# Substitutions in a minibinder against an XRE family transcriptional regulator

Our target was a bacterial XRE family transcriptional regulator.

Target sequence: MSKTITPWGRQCKAQLAIKGISLTGLSDATGLSRTYLSAIINGRITAPSETINKINQALDIQQEANACL

Starting binder sequence: PLAALLGDSPAARRARRERMIEMFGFDESFSSPDDIDAVWDELSEEDQVLLARLLADPSSLSEAEKRRVFARVDRAEDRVRERKRRR

In silico complex, binder last:
Amino acid sequence: MSKTITPWGRQCKAQLAIKGISLTGLSDATGLSRTYLSAIINGRITAPSETINKINQALDIQQEANACL
Amino acid sequence: PLAALLGDSPAARRARRERMIEMFGFDESFSSPDDIDAVWDELSEEDQVLLARLLADPSSLSEAEKRRVFARVDRAEDRVRERKRRR
């Protein structure tokens, strides 16, 4: 299994930078730990669609990770 | 296997550290192997077993188990970082 960041993960990082939100801020907004968020965004672990949706909502991303391909 | 990641030998600690680095990515505050071992040592025995399961095979854990182990590592990292800052 690939451990490299996905296009969605790169979009997450871009949105964090654009919005000026830290992983701590995202953690507060989603209720997920910083380490879990980091692992998901960097493609190290999978998460269910509900969790992905929480991240998308907090970062203003309109598509799920596997929707664009 | 799982048992190999729970040992106290230098080889077991090295293998565990490598897996932890790969999974968690640790920032520059954790530049020493001792820092990563400290994160492990902060965990209860129960949580160490859960982490070893994660490192060996993430698919063996439920969503709830993953959320728990990541949250406990998160807290452990904060504890180690705090101790280093106070020295």

Every structure and every effect described here came from computational prediction, and none was measured.

## The loop after helix 2 and the flanks of helix 5

In the first trial, carrying Phe24→Asp + Arg67→Tyr, the binder formed a far weaker predicted interaction than its parent, the best design up to that point. Binder Phe24, in a loop, had only grazed target Arg44, while Arg67, in helix 5, had rested against target Leu32 and Tyr36. The variant could not be placed reliably, so neither substitution could be singled out.

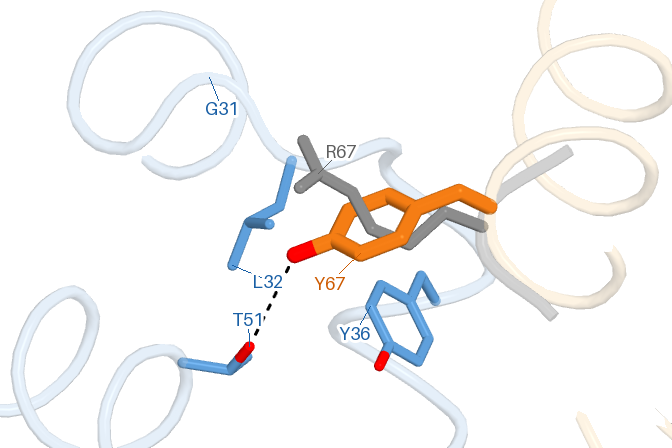
Arg67→Tyr is shown with the old side chain in gray, the new one in orange, and target Gly31, Leu32, Tyr36 and Thr51 in blue. Each close-up shows one of several predicted models, with close polar atoms joined by dashes; the text counts only contacts that most of the models share.

The variant Gly25→Asp + Pro58→Ala showed a gain in predicted affinity and became the parent. Where the loop glycine had hardly reached target Arg44, Asp25 made a salt bridge to it and a hydrogen bond to target Ser38. Binder Met23 also gained a backbone hydrogen bond with that arginine. In another loop, Ala58 lay against target Ile45, as the proline had. The new carboxylate seemed the likelier source of the gain, although the two substitutions arrived together.

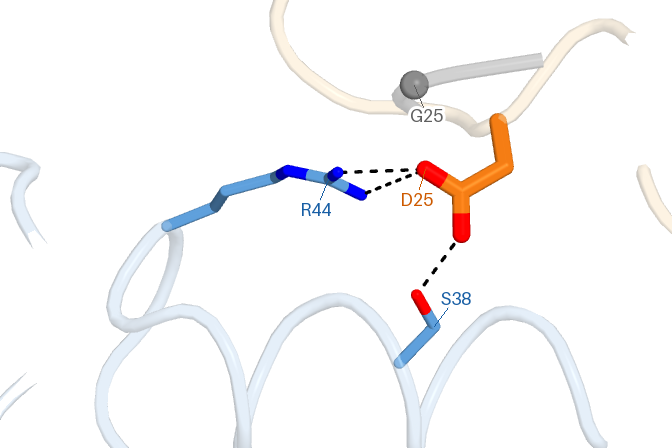
Gly25→Asp is shown with target Ser38 and Arg44.

For Glu77→Tyr, the computed binding outlook was strongly negative. This helix 5 glutamate had formed a salt bridge with target Arg34, which the tyrosine merely brushed. Losing an acid beside that arginine probably accounted for the drop.

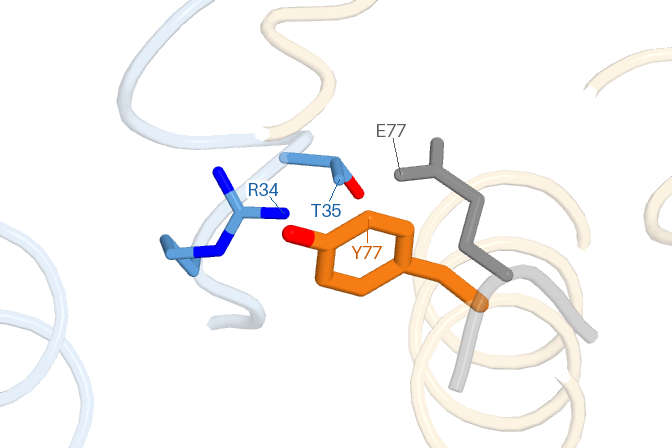
Glu77→Tyr is shown with target Arg34 and Thr35.

With Phe24→Asp alone, the binder was predicted to hold the target far more weakly than the parent did. The phenylalanine had lightly touched target Thr35 and Arg44. Asp24 took over the hydrogen bond to target Ser38, while binder Asp25 lost both its partners and Met23 lost its backbone hydrogen bond. Binder Phe26 now met target Lys13 and Leu16, which suggested that the binder had shifted on its target.

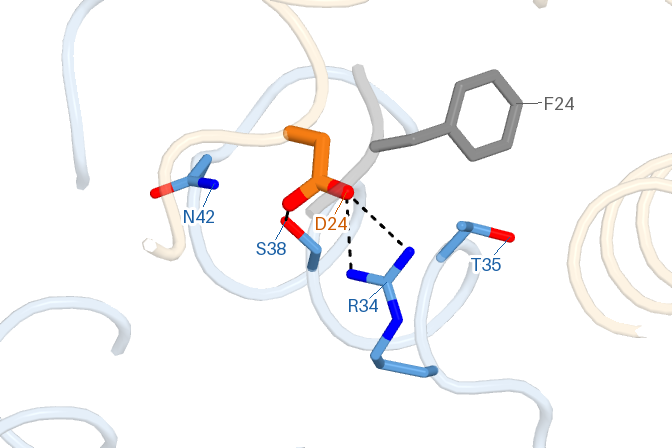
Phe24→Asp is shown with target Arg34, Thr35, Ser38 and Asn42, with the old binder laid onto the new pose.

## The middle of helix 5

Asp74→Tyr brought a large loss in predicted affinity. Binder Asp74 had paired with target Arg34 and sat against target Thr35, and with tyrosine there, no dependable arrangement of the complex emerged. A bulky, uncharged ring may have been a poor fit for this polar spot.

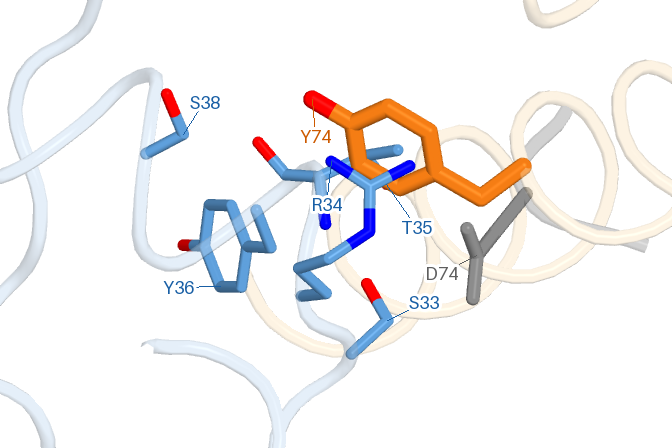
Asp74→Tyr is shown with target Ser33, Arg34, Thr35, Tyr36 and Ser38, with the variant laid onto the parent's pose.

The outlook for Asp74→Gln was computed to be about neutral, and the parent stayed. Glutamine gave up the salt bridge, but it remained against target Thr35 and hydrogen-bonded to the backbone of target Arg34 and Thr35. Elsewhere, binder Glu22 picked up a contact with target Met1. The charge at position 74 therefore seemed replaceable when other polar contacts made up for it.

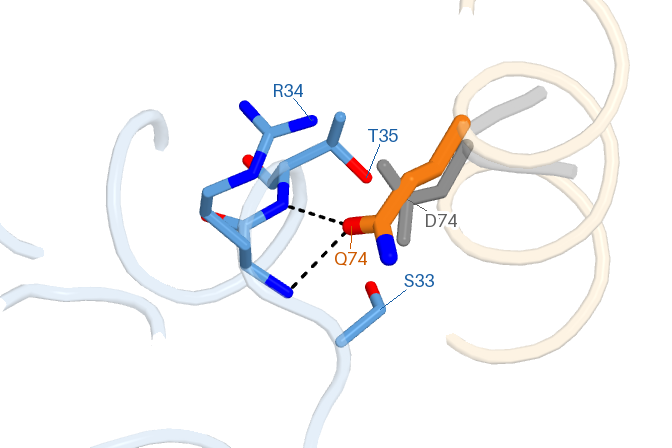
Asp74→Gln is shown with target Ser33, Arg34 and Thr35.

Carrying Glu22→Met + Phe70→Glu, the binder had a much weaker modelled interaction than the parent. Glu22, in helix 2, had scarcely touched target Arg44. Phe70 had nestled among target Thr35, Tyr36, Ala39 and Ile45, with a backbone hydrogen bond to the threonine. The variant's position was too uncertain to interpret. Putting a charge into that largely nonpolar patch was the obvious suspect, though it was not tested alone.

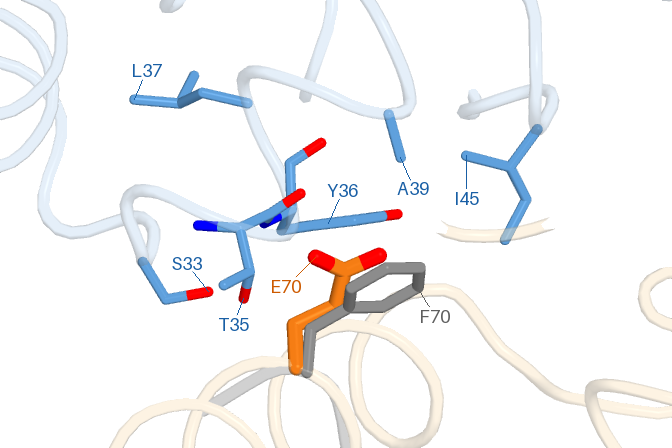
Phe70→Glu is shown with target residues including Thr35, Tyr36, Ala39 and Ile45, with the variant laid onto the parent's pose.

The variant Asp74→Val showed a steep fall in predicted affinity. Valine kept the contact with target Thr35 but offered neither aspartate's salt bridge nor glutamine's hydrogen bonds. Farther away, target Ile45 lost binder Ala58 and Lys66 and met binder Met23 instead. Packing alone was apparently not enough at position 74.

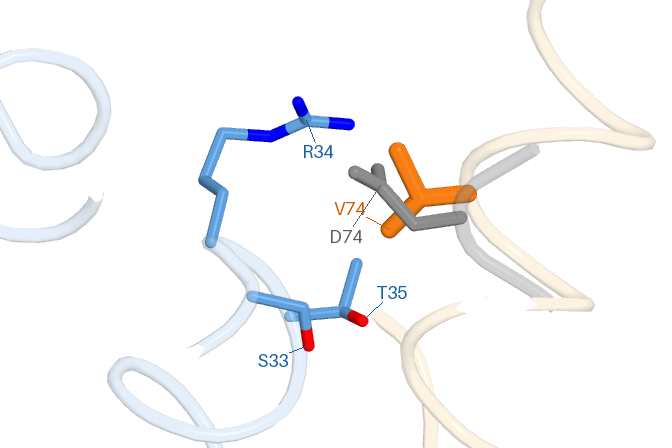
Asp74→Val is shown with target Ser33, Arg34 and Thr35.

## Around target Arg44 and Tyr36

For Asp25→Asn, the predicted effect on binding was negative. Asparagine still leaned on target Arg44, but the salt bridge and the hydrogen bond to target Ser38 were gone. New contacts from binder Phe24 and Asp74 to the target's Ser33–Thr35 stretch did not make up the difference. Because aspartate and asparagine are so alike in shape, this trial pointed to the charge as the useful feature at position 25.

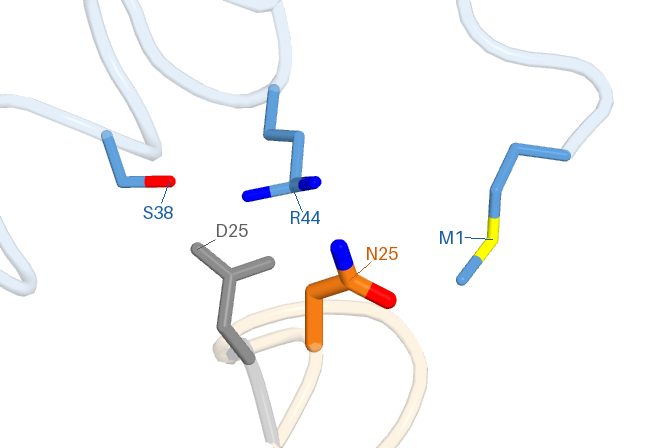
Asp25→Asn is shown with target Met1, Ser38 and Arg44.

With Arg67→Leu, the binder formed a stronger predicted interaction than the parent, and the substitution was carried forward. Arginine had touched target Leu32 and Tyr36, but it had also held a positive charge near target Lys54. Leucine kept only the contact with the tyrosine. Relief from repulsion plausibly outweighed the lost packing.

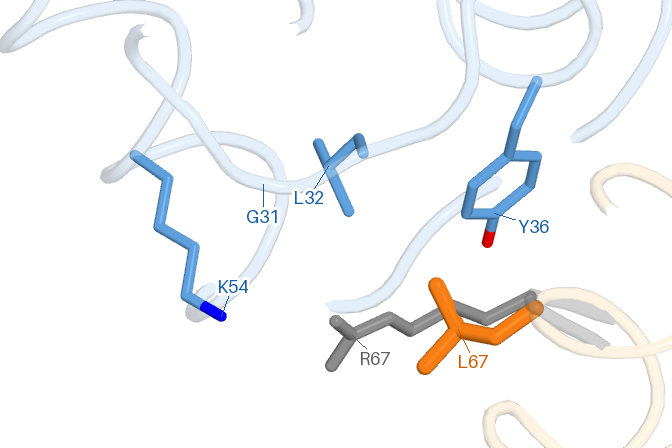
Arg67→Leu is shown with target Gly31, Leu32, Tyr36 and Lys54.

Met20→Leu gave a gain in computed affinity, and this variant became the parent. Neither side chain at this helix 2 position made lasting contact with the target, although binder Phe24 now settled against target Thr35. The effect may have been indirect, through the positioning of the nearby loop, but the contacts did not establish a cause.

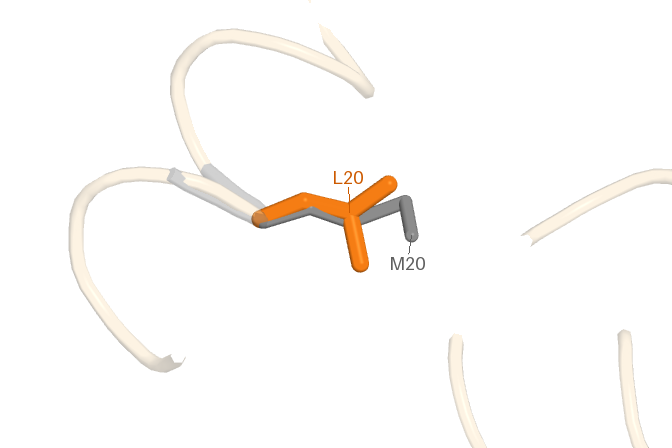
Met20→Leu is shown with no target residue close enough to be drawn.

## The surface facing target Arg34

The modelled outlook for Glu22→Ile + Asp74→Asn was strongly unfavorable. Ile22 made firmer contact than the glutamate had, resting on target Lys3 and forming a backbone hydrogen bond with target Arg44. Asn74 stayed against target Thr35 and traded the salt bridge with target Arg34 for a hydrogen bond, while binder Glu77 paired with that arginine. These contacts did not readily explain so large a loss, and either substitution could have been responsible.

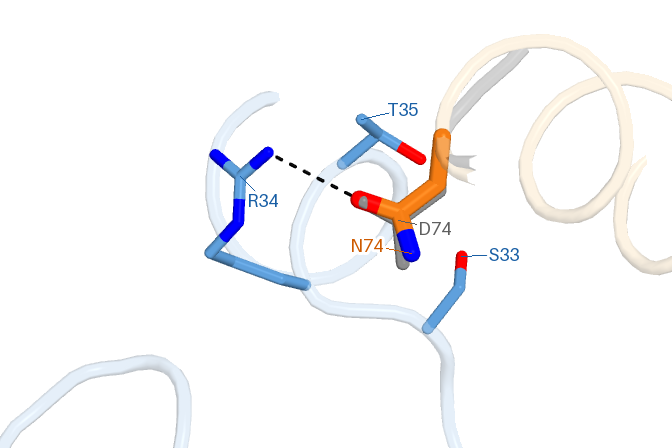
Asp74→Asn is shown with target Ser33, Arg34 and Thr35.

Carrying Asp74→Arg, the binder was expected to bind far more weakly than the parent. The aspartate had lain against target Arg34 and Thr35, whereas the variant found no convincing placement. A long, positive side chain in place of the target arginine's acidic partner probably introduced repulsion, and perhaps crowding too.

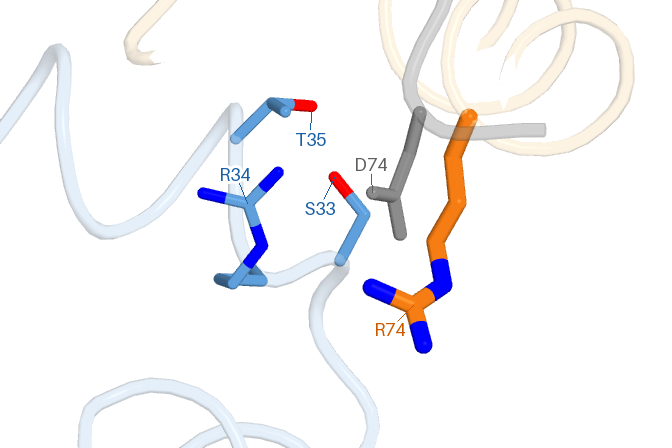
Asp74→Arg is shown with target Ser33, Arg34 and Thr35.

The variant Phe24→Tyr + Asp78→Gln lost a great deal of predicted affinity. Tyr24 touched target Thr35 as the phenylalanine had, but Gln78, in helix 5, lost the salt bridge to target Arg34 and found no stable partner. Binder Asp74 also stopped packing against that arginine, although binder Glu77 paired with it. The contacts implicated position 78 without clearing the tyrosine.

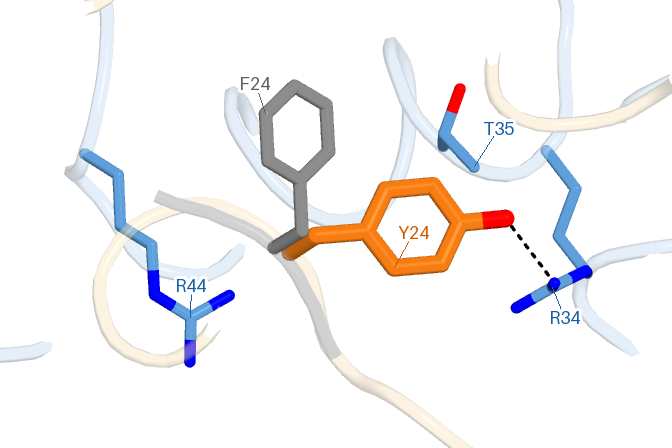
Phe24→Tyr is shown with target Arg34, Thr35 and Arg44.

For Asp78→Glu, the binding prediction was sharply negative. The charge was unchanged and the side chain only one methylene longer, yet its salt bridge to target Arg34 disappeared. Once again, binder Glu77 took up the arginine and Asp74 lost its packing there. Position 78 seemed to depend on the reach of aspartate as well as its charge.

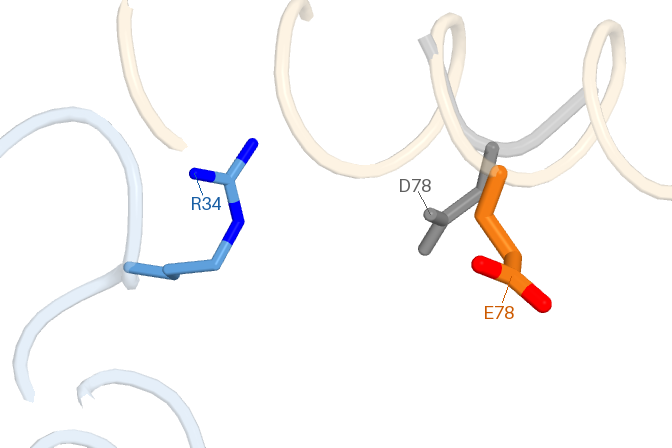
Asp78→Glu is shown with target Arg34.

## The Tyr36 patch and the rim of the interface

With Phe70→Met, the modelled interaction was far weaker than the parent's. Methionine still touched target Thr35 and Tyr36, but it lost target Ala39 and Ile45 and the backbone hydrogen bond to the threonine. Hydrogen bonds also rearranged elsewhere, including a new one from binder Asp25 to target Asn42. Being hydrophobic was apparently not sufficient, since a flexible chain covered less of this patch than the broad ring had.

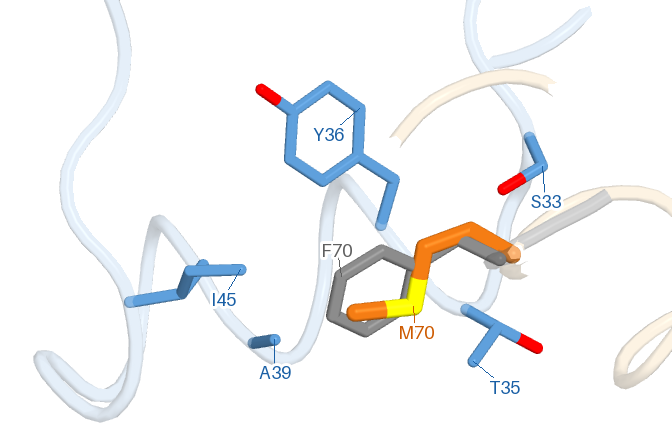
Phe70→Met is shown with target Ser33, Thr35, Tyr36, Ala39 and Ile45.

Glu22→Tyr + Glu77→Tyr produced a large drop in computed affinity. Position 22 only skimmed the target near Lys3 and Arg44, both before and after. Binder Glu77 had just grazed target Thr35 in this parent, and Tyr77 made no persistent contact. Such small changes left the loss unexplained, although Glu77→Tyr alone had also fared badly in an earlier parent.

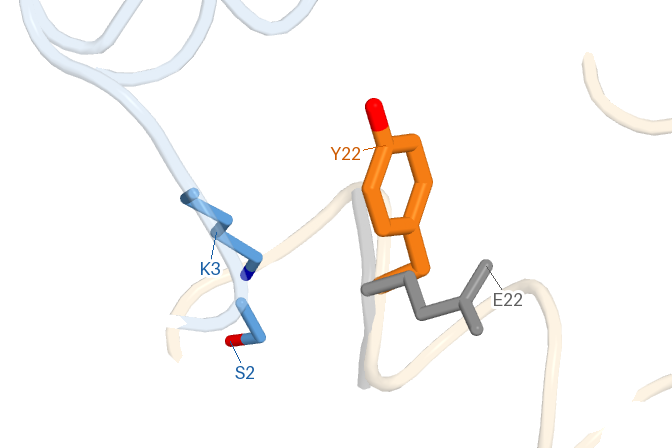
Glu22→Tyr is shown with target Ser2 and Lys3.

The outlook for Leu67→Arg was a predicted weakening of binding. Where leucine had touched only target Tyr36, arginine regained target Leu32 but brought its charge back beside target Lys54. This reversal supported the idea that the repulsion cost more than the extra packing was worth.

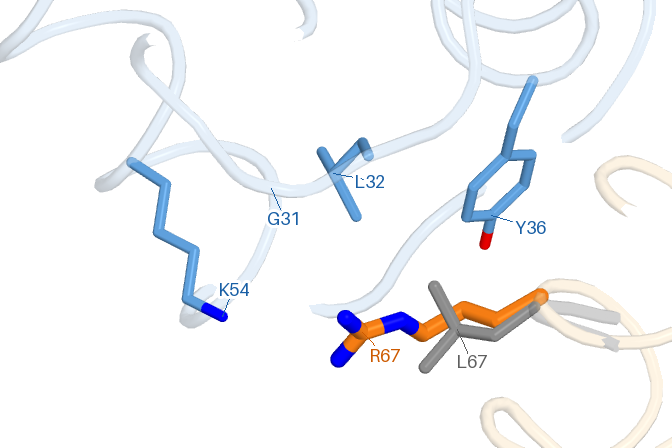
Leu67→Arg is shown with target Gly31, Leu32, Tyr36 and Lys54.

## The whole interface

The best design carried Met20→Leu + Gly25→Asp + Pro58→Ala + Arg67→Leu. Its interface was modelled with confidence, and its predicted binding was far better than that of the starting design.

Final binder sequence: PLAALLGDSPAARRARRERLIEMFDFDESFSSPDDIDAVWDELSEEDQVLLARLLADASSLSEAEKLRVFARVDRAEDRVRERKRRR

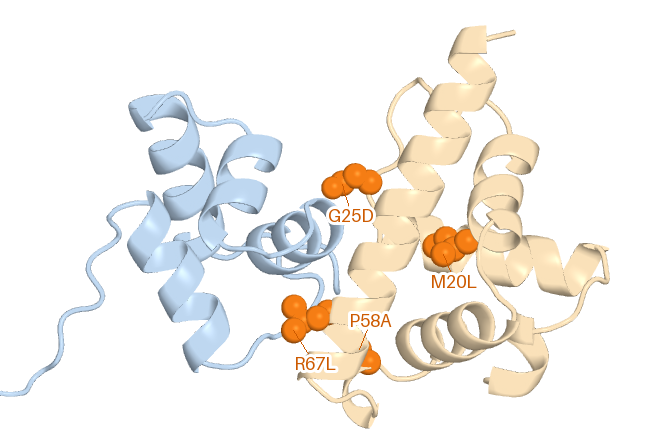
The final complex is shown with the target in pale blue, the binder in pale orange, and the side chains that differ from the start as orange spheres.

So what did this target want from a binder? On its nonpolar patch, the predictions favored phenylalanine at binder position 70, spanning target Thr35, Tyr36, Ala39 and Ile45, and an uncharged leucine at 67 beside it. Binder Ala58 and Lys66 helped cover target Ile45, while binder Glu63 hydrogen-bonded to target Tyr36 and Thr51, though none of these three was tested alone.

Around that patch, the predictions favored well-placed acids: binder Asp25 for target Arg44 and Ser38, and binder Asp74 and Asp78 for target Arg34. Glutamine was the only replacement at 74 that held level. They also favored leucine at binder position 20 and keeping Phe24 and Glu77, even though these residues made little or no contact in the final model.

The things to avoid, by these predictions, were positive charge facing target Arg34 or Lys54, tyrosine or valine at binder position 74, and loss of the ring at 70. Even conservative changes to the acids, an amide at 25 or an extra methylene at 78, lowered predicted binding, so the favored side chains matched the target's arginines in both charge and reach.